# Designing a minibinder against an IS110 family transposase

The target is an IS110 family transposase from Streptomyces.

Target sequence: MDVLHERCAGVDISKKDAKVCVRTPTAKRRGSFTTETTTWGSTTNQVLALRDHLLAAEVTLVVIEATSDYWKPFYYLLSEDLAVILVNARQV

Starting binder: SREERIKARLLELIEEIVRALRAGDYKRAEELTKEFEKVLELLGKEGALEMLIYLVAALGENGFRANVEMNVNENDGSSTFDIVIRKIQ

Folding the sequences together gives this model.
Amino acid sequence: MDVLHERCAGVDISKKDAKVCVRTPTAKRRGSFTTETTTWGSTTNQVLALRDHLLAAEVTLVVIEATSDYWKPFYYLLSEDLAVILVNARQV
Amino acid sequence: SREERIKARLLELIEEIVRALRAGDYKRAEELTKEFEKVLELLGKEGALEMLIYLVAALGENGFRANVEMNVNENDGSSTFDIVIRKIQ
């Protein structure tokens, strides 16, 4: 149970850039987390660089929250190497 | 509670999906995954996401990866799900 949430990333795509928050446990105290926030463009090279960043951080799960149409390069490219949950909140 | 009963059923489905995948019964795993998607619709966003995280973790431990599309209707808060499971190569 606790291990399921150790290393995850949230990706917020409300415009054409992605705001990425990586959450990892700290060594100081069990149940404590460190977060780091970065911003990435949606070009193929930028998304592949994000992938490498997440893999280097040993992220095991990516949750993408999308309220814009720019989520596709992130979802499909990251899904090749990472477990990805897309939360797509669009009005019809 | 009703939510706890729904989550208990989802956990049972996760075990059945993994069992089917380990047996190579991919048709059965797909059927169970479709049932899992329907039961997820009974939860709110946070509860469904929690159960999806459990599914992803269990699949990963067994050499499979899930990619999930969760579509949220902002008018009534309902959700639909499309889960694709593939073997990690």
């Amino acid at each position: 149970m606790d291990v399921l949430h150790e290393r995850c990333a949230g990706v917020d795509i409300s415009k054409k850039d992605a705001k990425v928050c990586v959450r990892t446990p700290t060594a100081k105290r069990r149940g404590s987390f460190t977060t780091e926030t970065t911003t990435w463009g949606s070009t193929t090279n930028q998304v592949l660089a994000l992938r490498d960043h997440l893999l280097a951080a040993e992220v095991t799960l990516v949750v993408i929250e999308a309220t814009s149409d720019y989520w596709k390069p992130f979802y499909y490219l990251l899904s090749e190497d990472l477990a990805v949950i897309l939360v797509n909140a669009r009005q019809v | 509670s009703r939510e706890e009963r729904i989550k208990a059923r989802l956990l049972e489905l996760i075990e059945e999906i993994v069992r089917a995948l380990r047996a190579g019964d991919y048709k059965r795993a797909e059927e169970l995954t479709k049932e899992f998607e329907k039961v997820l619709e009974l939860l709110g966003k946070e509860g469904a996401l929690e159960m999806l995280i459990y599914l992803v973790a269990a699949l990963g431990e067994n050499g499979f990866r899930a990619n999930v599309e969760m579509n949220v209707n902002e008018n009534d808060g309902s959700s639909t799900f499309d889960i694709v499971i593939r073997k990690i190569q």

All structures and effects on binding here are computed, reflecting a prediction model's view of the interface rather than any measurement.

1. What do the binder changes L49I and Y54K in helix 3, with A66M and V68R in strand 1, do? The design ranks far lower and is dropped. In the parent, Val68 pairs its backbone with target Val84 and Leu86 and joins Leu49 against target Ile85. Arginine may suit that greasy spot poorly, but the variant cannot be placed reliably, and any of the four changes could be responsible.

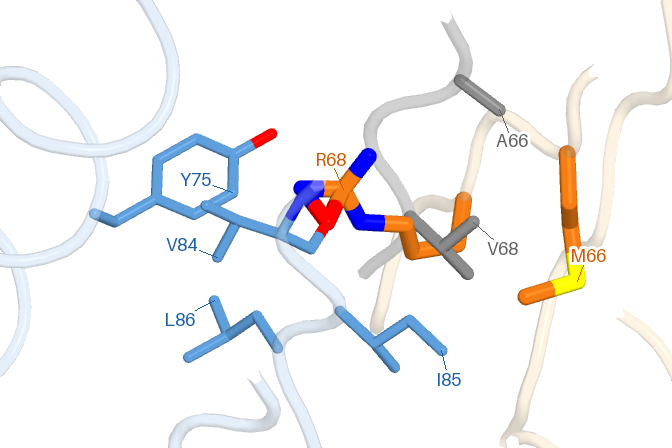
V68R and A66M near target Tyr75, Val84, Ile85 and Leu86, with old side chains gray, new ones orange and target residues blue. Dashes in these pictures mark polar contacts in a single prediction; the discussion ignores those that don't recur across predictions.

2. How does V68A fare alone? It ranks higher and becomes the parent. Alanine gives up the packing against target Ile85 but keeps both backbone bonds, suggesting that strand pairing needs little side chain here. The contacts do not explain the gain itself.

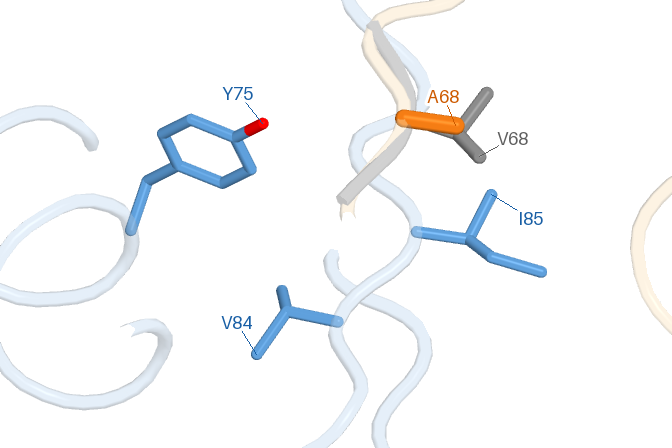
V68A beside target Tyr75, Val84 and Ile85.

3. What about E69L and N71D, further along strand 1? The pair outperforms the parent in silico and is carried forward. Glu69 lay against target Tyr75 and Leu86, whereas leucine meets target Trp71 and Tyr75, aromatic rings that plausibly prefer a nonpolar neighbor. Binder Asp71 retains the hydrogen bond to target Asn88. Neither change can take sole credit.

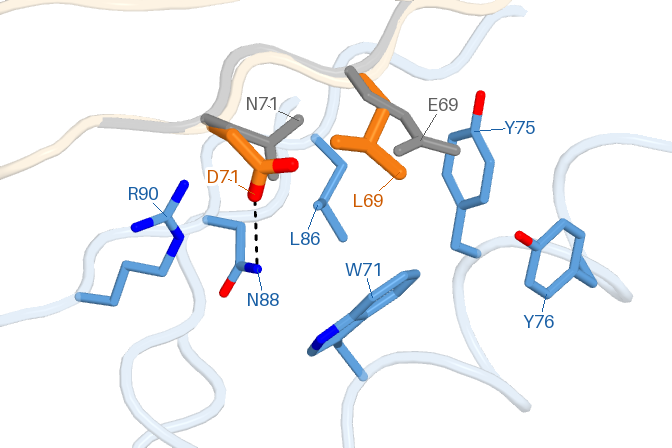
E69L and N71D with target Trp71, Tyr75, Leu86 and Asn88.

4. Do K45I in helix 3 and N75R in the loop after strand 1 matter? Together they are predicted to be harmless, but no better, so the parent stays. Lys45 touched target Val87 and Asn75 touched target Val92, while neither replacement finds a lasting partner. Those contacts appear dispensable.

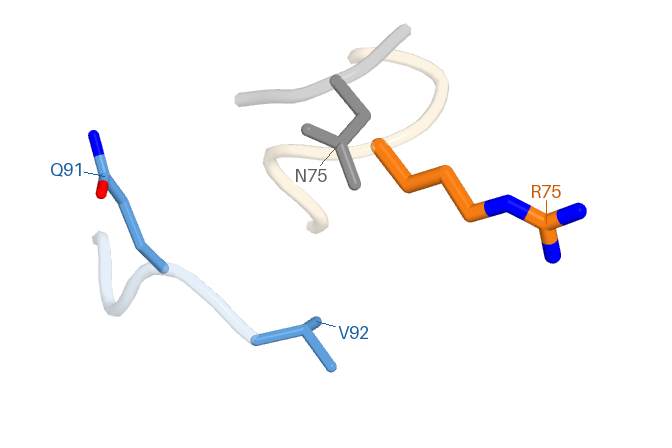
N75R near target Gln91 and Val92.

5. What happens with Y54R in helix 3? The ranking hardly moves, and tyrosine is retained. Both side chains rest on target Leu4, so the hydrocarbon stem of arginine may stand in for the ring.

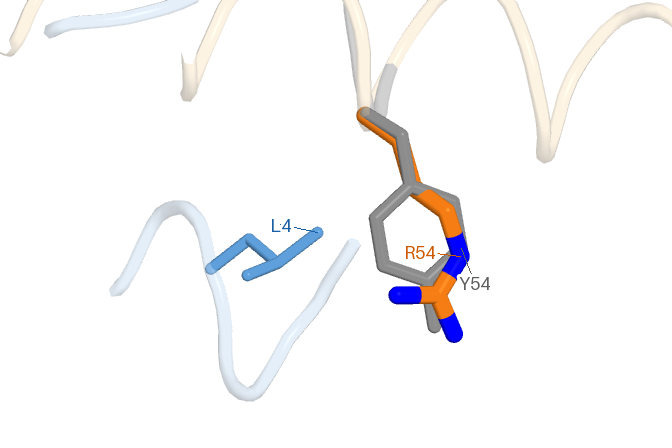
Y54R beside target Leu4.

6. How does the loop change E74M compare? It comes out level with the parent and is not kept. Like glutamate, methionine touches target Ala89 and Arg90 and pairs with the latter's backbone. It also reaches target Gln91, to no evident benefit.

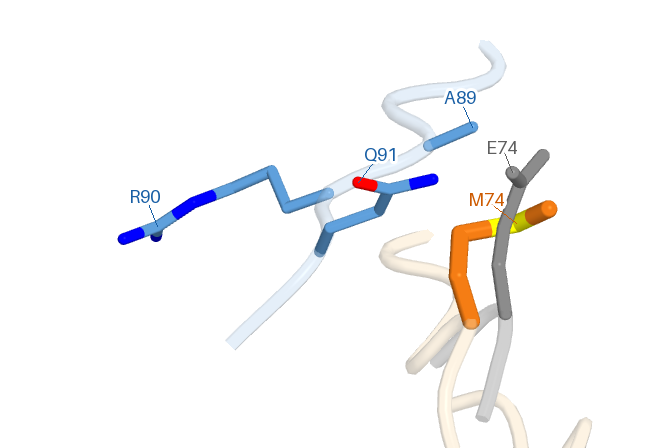
E74M with target Ala89, Arg90 and Gln91.

7. What if A68V restores the original valine? This design ranks about the same, and alanine stays. Valine regains target Ile85 and adds a hydrogen bond from its backbone to target Tyr75. Alanine's earlier advantage may depend on neighboring binder positions 69 and 71, which have since changed.

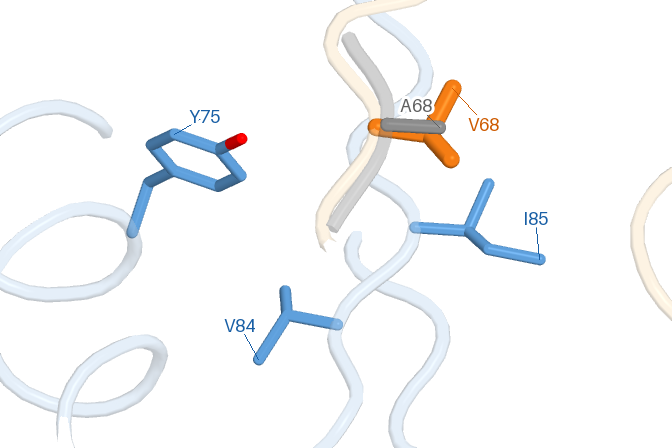
A68V near target Tyr75, Val84 and Ile85.

8. What comes of I53F in helix 3 with N67W, A68M and L69I in strand 1? The result is far inferior by the score and is discarded. Trp67 lacks asparagine's hydrogen bonds to target Ser79 and Val84, and Met68 loses the backbone pairing with that same valine. Ile69 leaves target Trp71 and Tyr75 for Leu86, while Phe53 shifts from target Met1 toward Val63 and Ile85. Added bulk may pry at the paired strands, though no single cause is isolated.

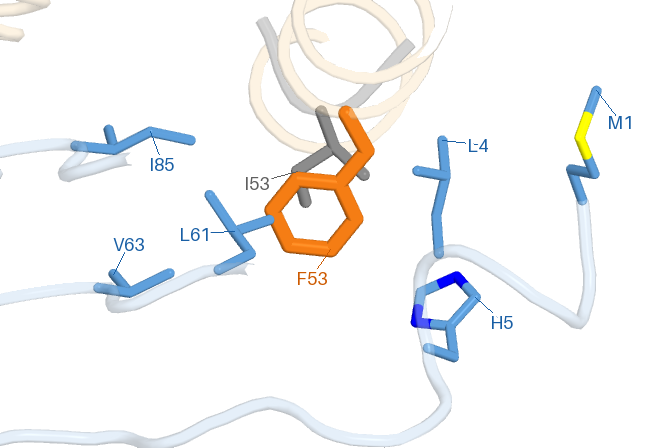
I53F among target Met1, His5, Leu61, Val63 and Ile85.

9. Where does L52Y in helix 3, combined with R65I, A68Y and V72E along the strand, lead? The design underperforms badly in silico and is set aside. In the parent, Leu52 leans on target Ile85, Arg65 bonds to the backbone of target Glu80, and Ala68 and Val72 pair with the target's strand. Two tyrosines could crowd this seam, but without a dependable model of the complex that remains a guess.

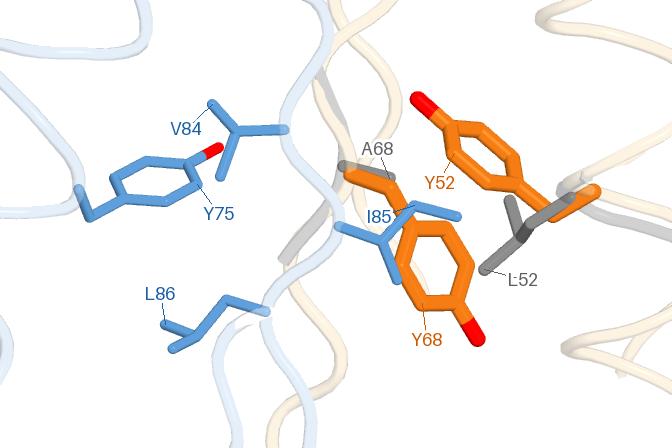
A68Y and L52Y near target Tyr75, Val84, Ile85 and Leu86.

10. How about Y54F in the helix with A66S, D71N and V72N in the strand? The set ranks lower, so the parent stands. Contacts explain little: all four positions keep their partners, although binder Asn67 loses its bond to the backbone of target Ser79. One possibility is that Asn72 supports a strand less well than the branched valine.

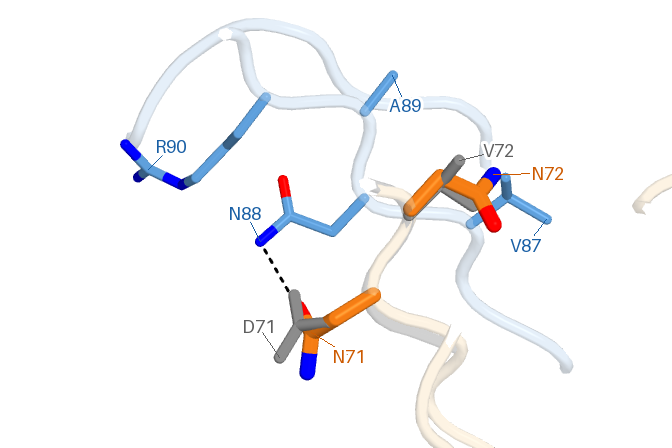
V72N and D71N alongside target Val87, Asn88, Ala89 and Arg90.

11. What follows from E46D and I53K in the helix with L69I and D71E in the strand? This design is superior by the score and becomes the parent. Ile69 keeps target Trp71 and Tyr75 and adds Leu86, while binder Glu71 now packs against target Asn88 as well as bonding to it. Lys53 preserves isoleucine's contacts with target Met1, His5 and Leu61, and binder position 46 still has no regular partner. Fuller packing along the strand may contribute, but the gain belongs to the group.

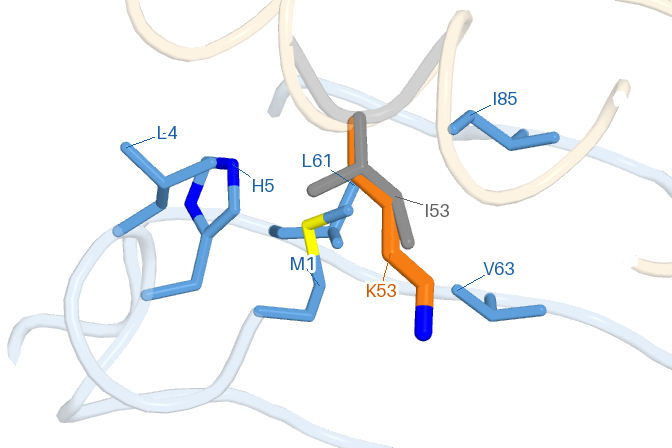
I53K among target Met1, Leu4, His5 and Leu61.

12. Does N75V in the loop make a difference? It is predicted to be neutral and is not adopted. A hydrogen bond to the backbone of target Val92 gives way to packing against target Gln91, apparently an even trade.

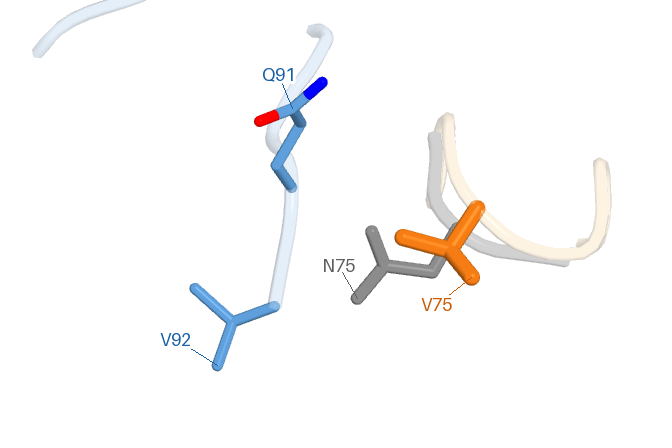
N75V beside target Gln91 and Val92.

13. What do G60L in helix 3 and E71D in the strand bring? They rank alongside the parent, which remains. Leu60 reaches target Thr60, where glycine had no stable contact, while binder Asp71 keeps the bond to target Asn88 but loses the packing. The effects may be small or may cancel.

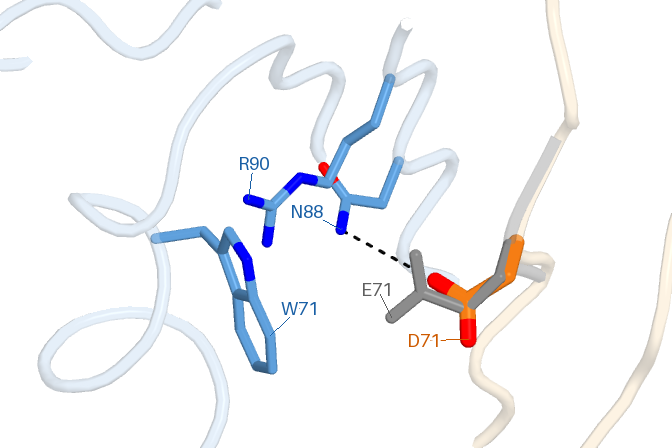
E71D near target Trp71, Asn88 and Arg90.

14. How does the loop take E74A and N75D? The pair is predicted to be harmless, without a gain, and is left behind. Ala74 still pairs with the backbone of target Arg90, though its packing moves to target Gln91. Asp75 loses the bond to target Val92 and only grazes it. These loop side chains again seem to matter little.

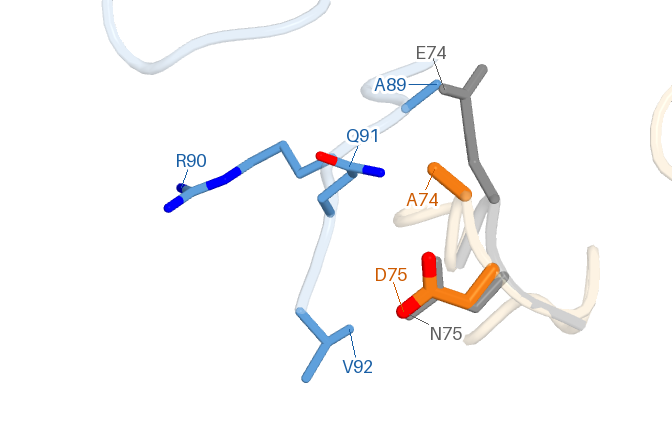
E74A and N75D with target Ala89, Arg90, Gln91 and Val92.

15. What is the effect of L49F and V56N in the helix with R65M and E71L in the strand? The combination is predicted to be harmful and is rejected. Val56 nestled against target His5, Leu61 and Ile85, which asparagine merely brushes, although Phe49 adds target Val63. Met65 and Leu71 keep their packing but lose hydrogen bonds, to the backbone of target Glu80 and Asp81 and to target Asn88 respectively. Lost nonpolar contact, lost polar bonds or both could explain the drop.

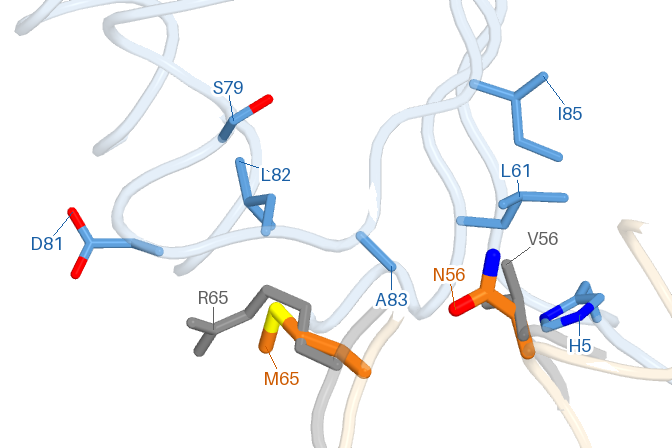
R65M and V56N near target His5, Leu61, Asp81, Ala83 and Ile85.

16. And V56L with A57G, neighbors in helix 3? The design underperforms the parent in silico and is not kept. Leu56 retains target Ile85 but exchanges His5 and Leu61 for Ala83. Gly57 scarcely reaches target Leu4, which alanine covered, and binder Tyr54 loses that contact too. The helix probably sits less snugly, and glycine may also make it less stable.

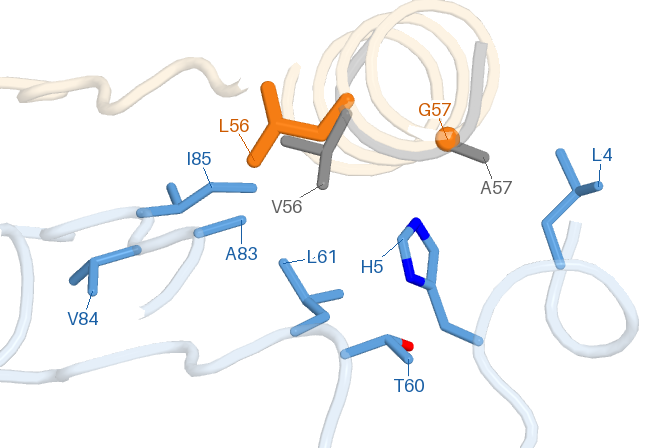
V56L and A57G with target Leu4, His5, Leu61, Ala83 and Ile85.

17. What results from N67L, M70K and E71T in the strand plus E74A in the loop? The design ranks far lower, and the parent holds. No trustworthy placement emerges, so only the old contacts offer clues. Leucine cannot reproduce the side-chain bonds of Asn67 to target Ser79 and Val84, and lysine brings a charge where Met70 covered target Val87. Both are plausible costs.

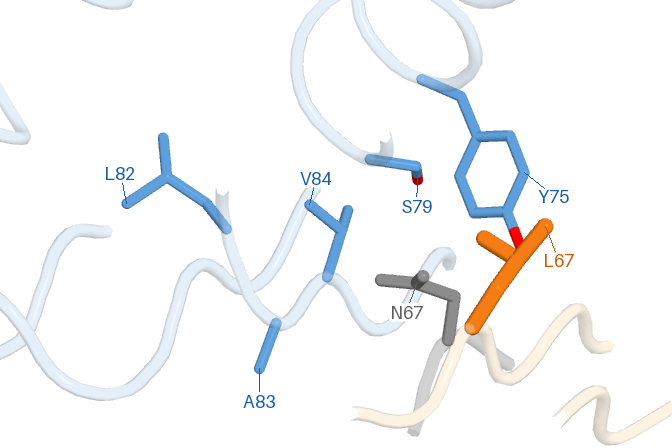
N67L, laid onto the parent's pose, near target Tyr75, Ser79 and Val84.

18. How does N73F, at the end of strand 1, perform? It is comparable by the score and is not carried forward. Phenylalanine keeps asparagine's contact with target Val92 and adds target Arg90, which also forms a salt bridge with binder Glu71. Binder Val72 and Asn75 give up interactions, perhaps offsetting these additions.

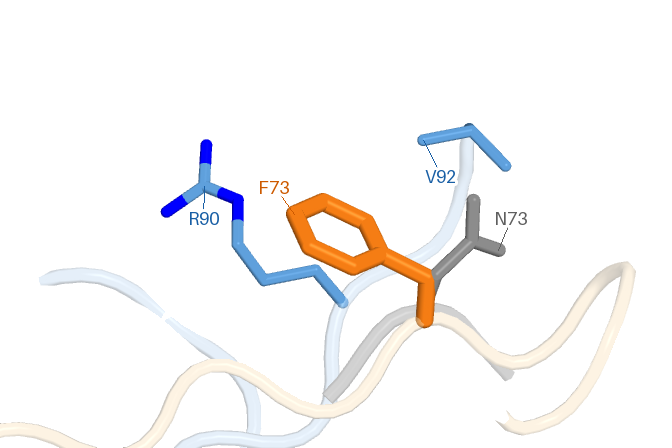
N73F beside target Arg90 and Val92.

The best overall is design 11, which ranks far higher than the start and has a confidently predicted interface. It differs from the starting binder by E46D, I53K, V68A, E69I and N71E.

Final binder: SREERIKARLLELIEEIVRALRAGDYKRAEELTKEFEKVLELLGKDGALEMLKYLVAALGENGFRANAIMEVNENDGSSTFDIVIRKIQ

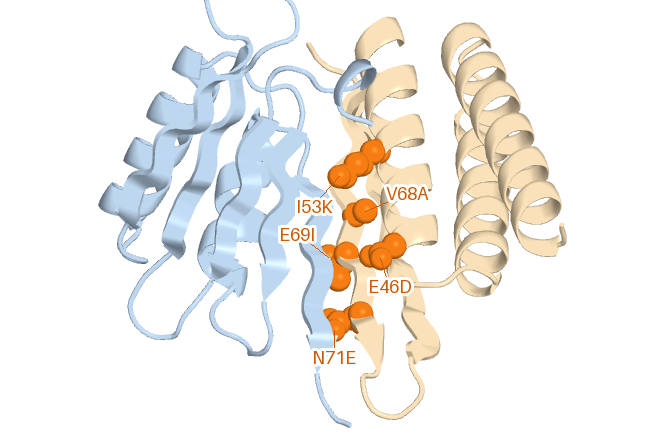
The final complex, with the target pale blue, the binder pale orange and side chains that differ from the start as orange spheres.

The predictions favor a binder that pairs a strand with the target's, using the backbone of Ala68, Met70 and Val72 against target Val84, Leu86, Asn88 and Arg90. Along the binder strand, they favor alanine or valine at 68, a branched nonpolar residue at 69 facing target Trp71 and Tyr75, and methionine at 70 over target Val87. The better designs also keep polar partners: Arg65 for the backbone of target Glu80 and Asp81, Asn67 for target Ser79 and Val84, and an acidic residue at 71 for target Asn88.

In helix 3, the favored arrangement places nonpolar Leu49, Leu52 and Val56 around target Ile85, with Ala57 against target Leu4. Binder positions 54 and 73 to 75 tolerate substitution, and extra contacts at the loop end bring no predicted gain. The patterns to avoid, all inferred from combined changes, are bulky residues at 68, loss of hydrogen bonding at 65 or 67, polar or charged residues at 70 or 72, and a disturbed fit at 56 and 57.